The target is the ribosomal protein S18 acetylase RimI-like enzyme from Actinomycetes.

Target sequence: MNDTGPDPSPWFRIRAASPEDALAVDTVRTAGWRHAYRGVVPDAVLDGMTPDPPRRRRQLADPGPGGFDYLAESGGRVIGWVSAGPVRDSDLSTAVQEVYACYVHPDQWGHGVGAALLTTALGTLTGRPGVPEVVLWVLEGNGRARRFYERHGFTPDGTRRLLPPGRVPGDVAEVRYVHATRAPHHGDV

Starting minibinder sequence: MRTVVIELETDEPPVLVFQNPRGEPDSDGDARRDGRRLILELPPDVVAVVVYLSAYGRRFFIVA

Folding the sequences together gives this model.
């Protein structure tokens, strides 16, 4: 698309999302999902996943209190998305924060974009007063994503849940990961 | 409007975050690349730029 002719070394931008980004966000999400679930769920389920821009536009327009969405762009093309905000799990303190989604289009892997998106989102979350930790859920079978989060200081907390039955067999599970945000002090150093 | 020029240690594409006074990526900073020179255009609401360079596992801040 945009790689014909000599181009100066490109750069990527991280910026806040807007409702006009809905199709691009869902396109990245769909590409990431299809890559992550290949060989884990039937191909017919993956082939049925399509972007839902009206739903995404509504979510981007109103992410809820404390919710936010950041994008990564290359030459104006959206290639990554992170969504985060207050924890949704009822067994955790309401001060806990959560990364709801983190995707980079598979064609753009290997440039540090995912790391930058995650680190930027973590910076926003941990800058809030009284945040004890940040959590996320990742497919149990998604080894690549699990290794990525482990490299960024996340560890599994032992919590596991099955995805709702409906679109996939009932044996697809997610595991919860936690990143402690406690600042160093003389008792912990 | 300020222009800041920095020389990068690598040709790899950096990831840039233009931060407003709250540290959020809600600012209209811009950049262009000329080889290893990164030329930043920083409107008044950009107070910092975070520069990620994945090949060296580095990030640094440019205070506007």
């Amino acid at each position: 698309m945009n790689d014909t002719g000599p181009d100066p070394s490109p750069w990527f931008r991280i910026r806040a999302a807007s409702p006009e980004d809905a199709l691009a966000v869902d396109t990245v999400r769909t590409a990431g999902w299809r890559h992550a679930y290949r060989g884990v769920v039937p191909d017919a389920v993956l082939d049925g996943m399509t972007p839902d821009p009206p739903r995404r536009r509504r979510q981007l327009a109103d992410p809820g209190p404390g919710g936010f969405d950041y994008l990564a762009e290359s030459g104006g093309r959206v290639i990554g998305w992170v969504s985060a905000g207050p924890v949704r799990d009822s067994d955790l303190s309401t001060a806990v924060q959560e990364v709801y989604a983190c995707y980079v289009h598979p064609d753009q892997w290997g440039h540090g974009v995912g790391a930058a998106l995650l680190t930027t989102a973590l910076g926003t979350l941990t800058g809030r007063p009284g945040v004890p930790e940040v959590v996320l859920w990742v497919l149990e079978g998604n080894g690549r994503a699990r290794r990525f989060y482990e490299r960024h200081g996340f560890t599994p907390d032992g919590t596991r849940r099955l995805l709702p039955p409906g679109r996939v067999p009932g044996d697809v599970a997610e595991v919860r990961y936690v990143h402690a945000t406690r600042a160093p002090h003389h008792g912990d150093v | 409007m300020r222009t800041v020029v920095i020389e990068l240690e690598t040709d790899e594409p950096p990831v840039l975050v233009f931060q407003n006074p709250r540290g959020e990526p809600d600012s209209d900073g811009d950049a262009r690349r000329d080889g290893r020179r990164l030329i930043l255009e920083l409107p008044p609401d950009v107070v910092a730029v975070v520069v990620y360079l994945s090949a060296y596992g580095r990030r640094f801040f440019i205070v506007a």

None of these binders has been made or assayed; all structures and binding effects are computed predictions.

## Variant 1

The starting design, the first baseline, receives Leu16Met and Pro25Lys. Binder Leu16 lies against target Trp11 and pairs its backbone with target Phe12 and Ile14. Binder loop residue Pro25 contacts target Arg15 and Tyr70 and hydrogen-bonds to the Ala16 backbone.

Predicted binding drops sharply, and no reliable complex emerges. Flexible, charged lysine may fit poorly where a rigid ring sat, although the replacements are not separated here.

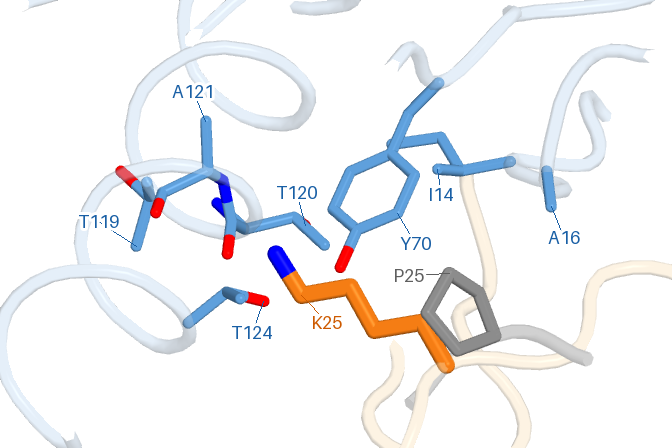
Pro25Lys overlaid on the baseline pose near target Ile14, Ala16 and Tyr70, with the old side chain gray, the new one orange and target residues blue. Only one of the repeated predictions is pictured each time, with dashes for its possible hydrogen bonds; the text goes by what most predictions agree on, which may be fewer bonds.

## Variant 2

This variant combines Pro14Glu, Val15Thr, Leu16Phe and Arg33Lys. Binder Pro14, like Leu16, contacts target Trp11 and bonds to the Phe12 backbone. Binder Val15 nestles among target Phe12, Ile14, Val113 and Ala116, while Arg33 grazes target Pro10.

The set likely disfavors complex formation strongly. Its docking is uncertain, but polar groups at positions 14 and 15 may suit these nonpolar surfaces poorly.

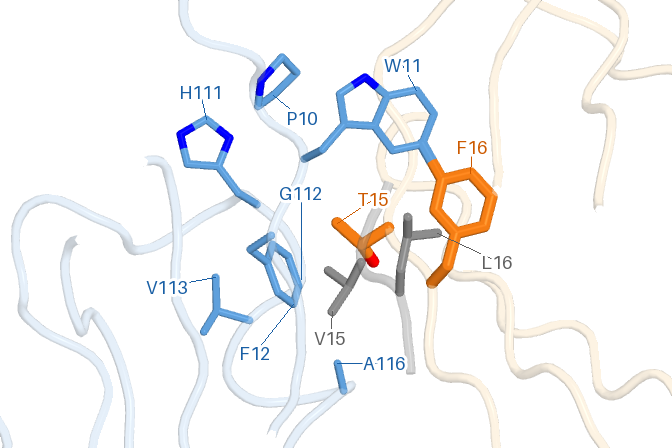
Val15Thr and Leu16Phe beside target Trp11, Phe12, Val113 and Ala116.

## Variant 3

The replacements are Gly29Ala, Leu40Ile, Ala48Ser and Tyr52Asn. Binder Gly29 hydrogen-bonds through its backbone to target Arg13. Binder Tyr52 rests on the target helix at Ala116 and Thr119 and hydrogen-bonds to Thr120. The other two lack persistent target contacts.

Swapping these in is expected to leave a much weaker binder. Ala29 keeps its bond, but Asn52 only brushes target Ala116. Binder Phe18 loses target Trp11, and binder Asp30 loses its salt bridge to target Arg13, although Pro25 gains target Thr120. Removing the aromatic cover from the helix plausibly contributes.

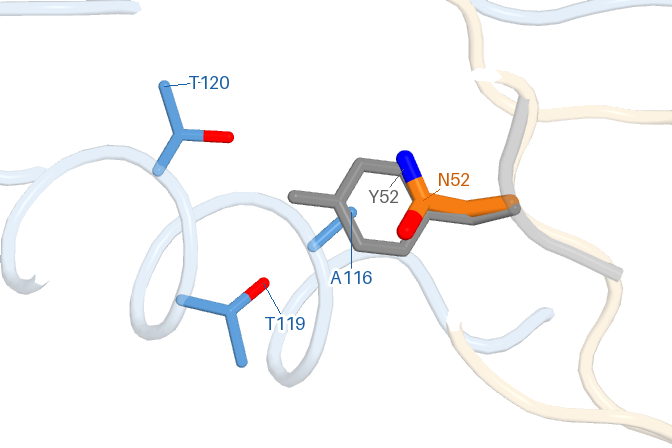
Tyr52Asn facing target Ala116, Thr119 and Thr120.

## Variant 4

Asp11Ala alters a binder loop residue with no lasting target contact, and Leu16Glu alters the strand residue lying on target Trp11.

The pair is predicted to weaken the interaction greatly, leaving no trustworthy pose. A carboxylate is probably a poor substitute for leucine against the indole ring.

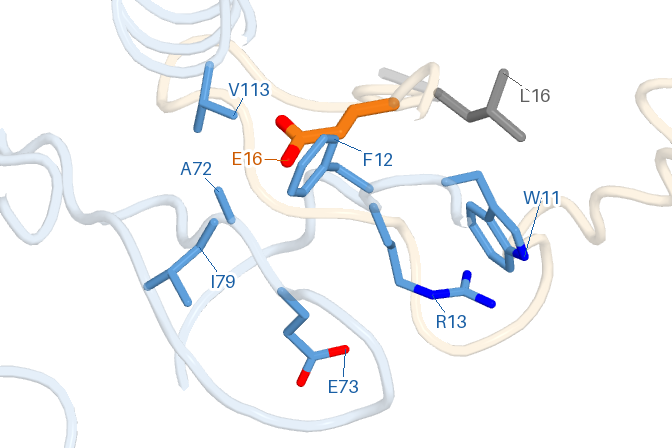
Leu16Glu overlaid on the baseline pose near target Trp11, Phe12 and Arg13.

## Variant 5

Here the binder carries Asp11Tyr, Pro14Ala, Val15Glu and Asp26Glu. Asp11 makes no regular contact, Pro14 sits on target Trp11, Val15 occupies the hydrophobic patch around target Phe12, and Asp26 skims target Ala16.

The result is a large predicted affinity loss, without a dependable binding mode. The cost of burying a charge at position 15 is one possible cause.

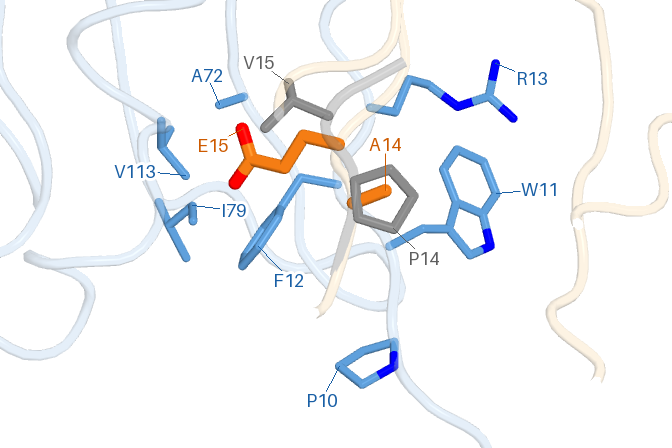
Val15Glu and Pro14Ala overlaid on the baseline pose near target Trp11, Phe12 and Val113.

## Variant 6

Pro25Lys is paired with Tyr52Trp, changing the binder's contacts with target Arg15 and Tyr70 and with the helix at Ala116, Thr119 and Thr120.

Modelled binding falls steeply, and the binder cannot be placed with confidence. Lys25, shared with variant 1, is a suspect, so tryptophan's own effect remains unknown.

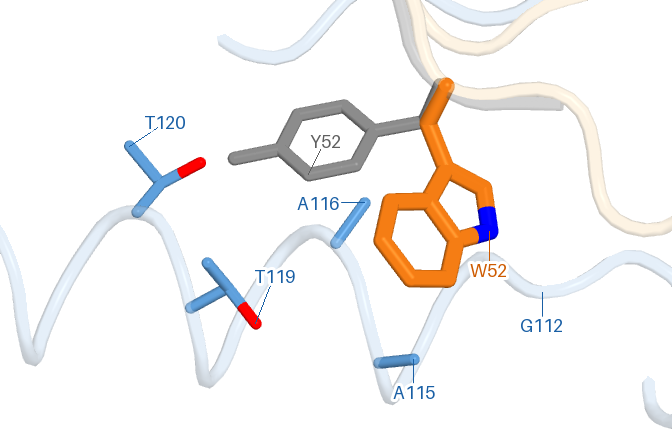
Tyr52Trp overlaid on the baseline pose near target Ala116, Thr119 and Thr120.

## Variant 7

This variant contains Gly29Ala, Asp30Thr, Val49Ala and Tyr52Asn. Binder Gly29 and Asp30 engage target Arg13, by hydrogen bond and salt bridge respectively. Tyr52 covers the target helix, and Val49 has no stable contact.

The combination likely disfavors binding heavily, and the geometry is unresolved. Threonine cannot form the salt bridge, which may compound the loss of the ring at position 52.

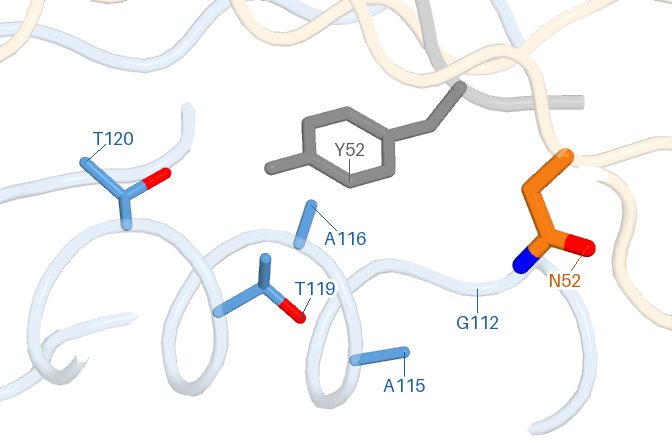
Tyr52Asn near target Ala116, Thr119 and Thr120.

## Variant 8

Leu16Glu, at the contact with target Trp11, is joined by Arg33His, at the marginal contact with target Pro10.

These replacements are expected to yield a far weaker binder, and no credible pose results. Agreement with variant 4 suggests that negative charge is unwelcome at binder position 16.

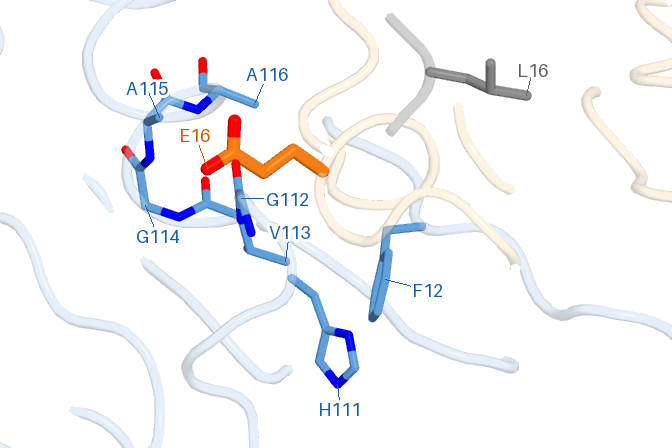
Leu16Glu overlaid on the baseline pose, with target Phe12, His111 and Val113.

## Variant 9

Leu16Met and Arg33Tyr again change the binder residues on target Trp11 and at the edge of target Pro10.

Together they weaken the predicted interaction, though less severely. Met16 preserves both the Trp11 contact and the backbone pairing, and Tyr33 meets target Ser9, so the contacts do not explain the decline. Because methionine can support the pose, Lys25 becomes the likelier cause of its loss in variant 1.

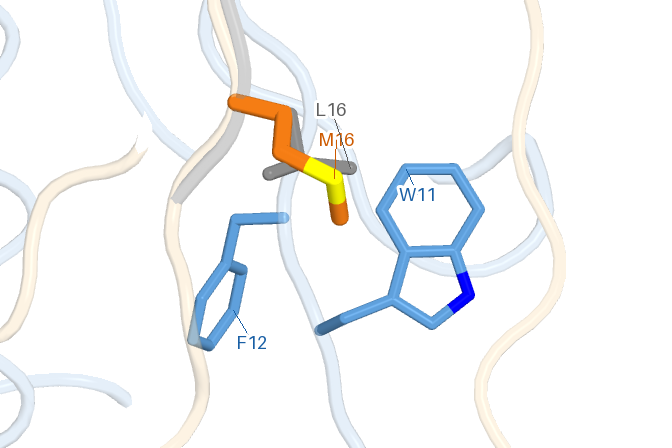
Leu16Met beside target Trp11 and Phe12.

## Variant 10

The binder receives Gln19Glu, Asp30Thr, Val51Arg and Tyr52Asn. Gln19 and Val51 are strand residues without sustained target contact, Asp30 pairs with target Arg13, and Tyr52 lies on the target helix.

Predicted affinity shows a large loss, with no well-defined complex. Thr30 and Asn52 recur from variant 7, and arginine in place of a strand valine might also disturb the binder's fold.

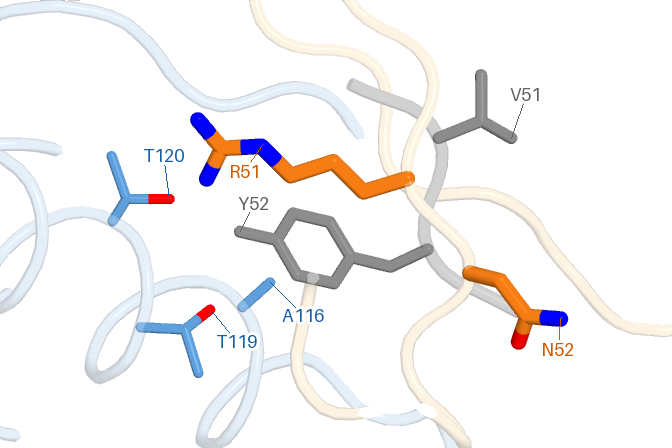
Tyr52Asn and Val51Arg near target Ala116, Thr119 and Thr120.

## Variant 11

The replacements are Ile6Val, Val15Ile, Asp26Ser and Tyr52Phe. Binder Ile6 has no consistent contact, Val15 sits between target Phe12, Ile14, Val113 and Ala116, Asp26 grazes target Ala16, and Tyr52 contacts the helix, bonding to target Thr120.

Predicted binding rises, and this variant becomes the baseline. Ile15 keeps valine's contacts and adds target Gly112. Phe52 retains target Ala116 and Thr119 without the hydrogen bond, and Ser26 lightly touches target Arg13, Ile14 and Arg15. Binder Pro25 gains target Thr120 but loses its backbone bond to Ala16. Fuller hydrophobic packing may explain the gain, and the tyrosine hydroxyl appears dispensable, although no replacement is isolated.

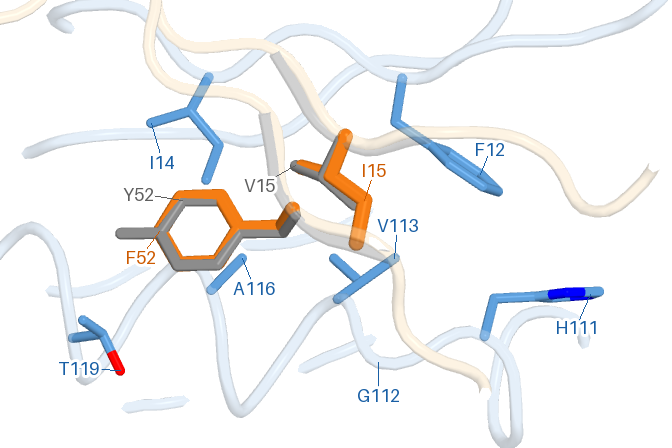
Val15Ile and Tyr52Phe among target Phe12, Ile14, Gly112, Val113, Ala116 and Thr119.

## Variant 12

The new baseline receives Pro25Phe, Ser26Gln, Ser27Asp and Phe52Asp. Binder Pro25 contacts target Ile14, Arg15, Tyr70 and Thr120, both serines skim the target strand around Arg15, and Phe52 covers target Ala116 and Thr119.

The set likely disfavors association strongly, and no convincing pose remains. Losing proline may reshape the loop, while aspartate, like asparagine, probably offers the helix too little nonpolar surface.

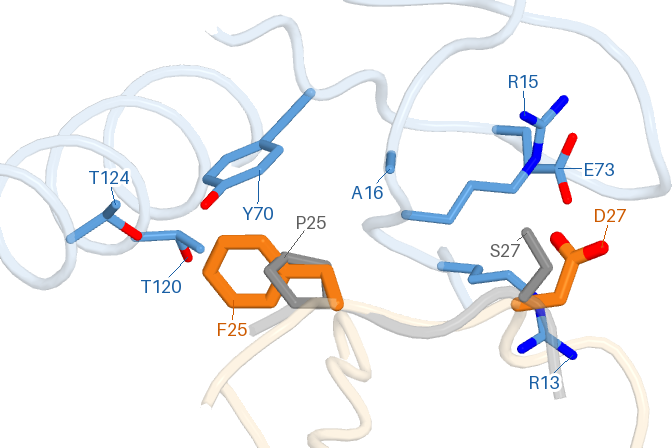
Pro25Phe and Ser27Asp overlaid on the baseline pose near target Arg13, Arg15, Ala16 and Tyr70.

## Variant 13

Tyr56Thr and Phe61Val replace aromatic residues in a binder loop and the following strand, neither in steady contact with the target.

Swapping them in is predicted to give a stronger binder, which becomes the baseline. The new residues also stay clear of the target, while binder Arg59 gains target Thr119 and Pro25 loses target Thr120. The benefit is presumably indirect, perhaps a repositioning of the segment carrying Arg59.

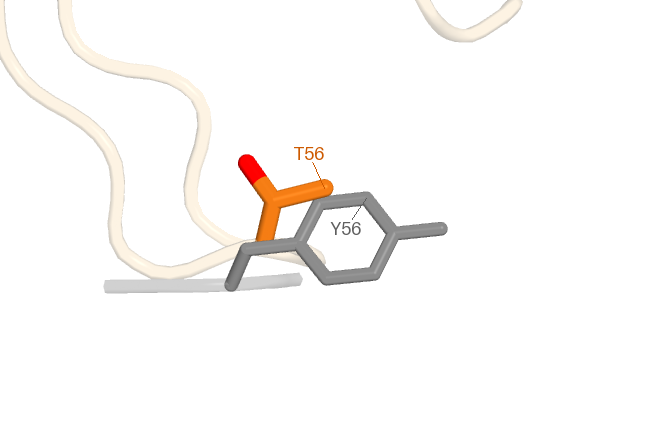
Tyr56Thr, with no target residue close enough to draw.

## Variant 14

Arg33Gln changes a binder residue that scarcely reaches target Pro10, and Val46Ile changes a loop residue without lasting contact.

The pair leaves the predicted interaction essentially unchanged and is not retained. Neither new residue holds a target contact, though binder Pro25 regains its backbone bond to target Ala16. The contact at position 33 thus seems to contribute little.

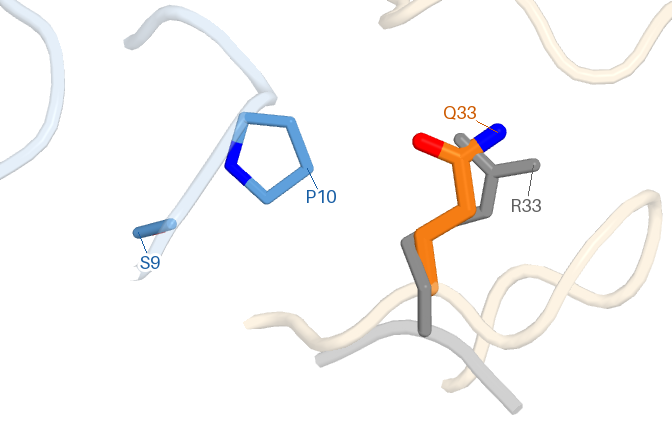
Arg33Gln near target Ser9 and Pro10.

## Variant 15

Val5Thr and Asp45Ser alter a binder strand and loop, respectively, at sites without persistent target contact.

Predicted affinity is near parity, and the baseline stands. Both sites remain off the interface. Binder Arg33 gains target Trp11 while Arg59 loses target Thr119, suggesting that these peripheral contacts are minor or offset each other.

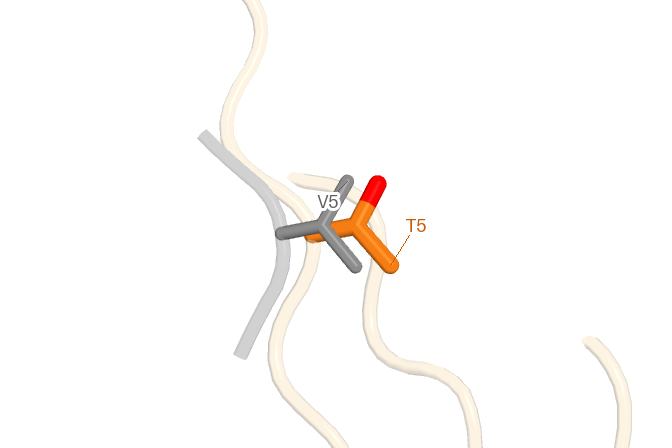
Val5Thr, with no target residue within drawing range.

## Final design and target preferences

Variant 13 is the best design overall, carrying Ile6Val, Val15Ile, Asp26Ser, Tyr52Phe, Tyr56Thr and Phe61Val. Its interface is modelled with confidence, and its predicted binding exceeds that of the starting design.

Final sequence: MRTVVVELETDEPPILVFQNPRGEPSSDGDARRDGRRLILELPPDVVAVVVFLSATGRRFVIVA

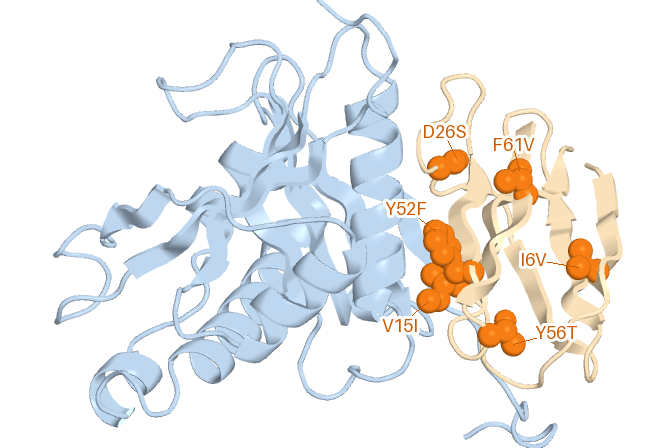
The final complex, with the target pale blue, the binder pale orange and side chains that differ from the start as orange spheres.

The predictions favor a binder strand whose backbone pairs with target Phe12 and Ile14 and whose side chains are nonpolar. Binder Pro14, Leu16, Phe18 and Ala31 surround target Trp11, Val17 meets target Ile14, and Ile15 fills the patch formed by target Phe12, Ile14, Gly112, Val113 and Ala116.

They also favor proline at binder position 25, against target Arg15 and Tyr70, and an aromatic ring at position 52, with phenylalanine sufficing over target Ala116 and Thr119. Polar contacts complete the interface: the backbones of binder Asp28 and Gly29 bond to target Arg13, and binder Ser54 bonds to the backbone of target His111.

The predictions argue against polar or charged residues at binder position 15, glutamate at 16, lysine or phenylalanine at 25, and small polar residues at 52. Every variant combines several replacements, so these individual preferences remain inferences.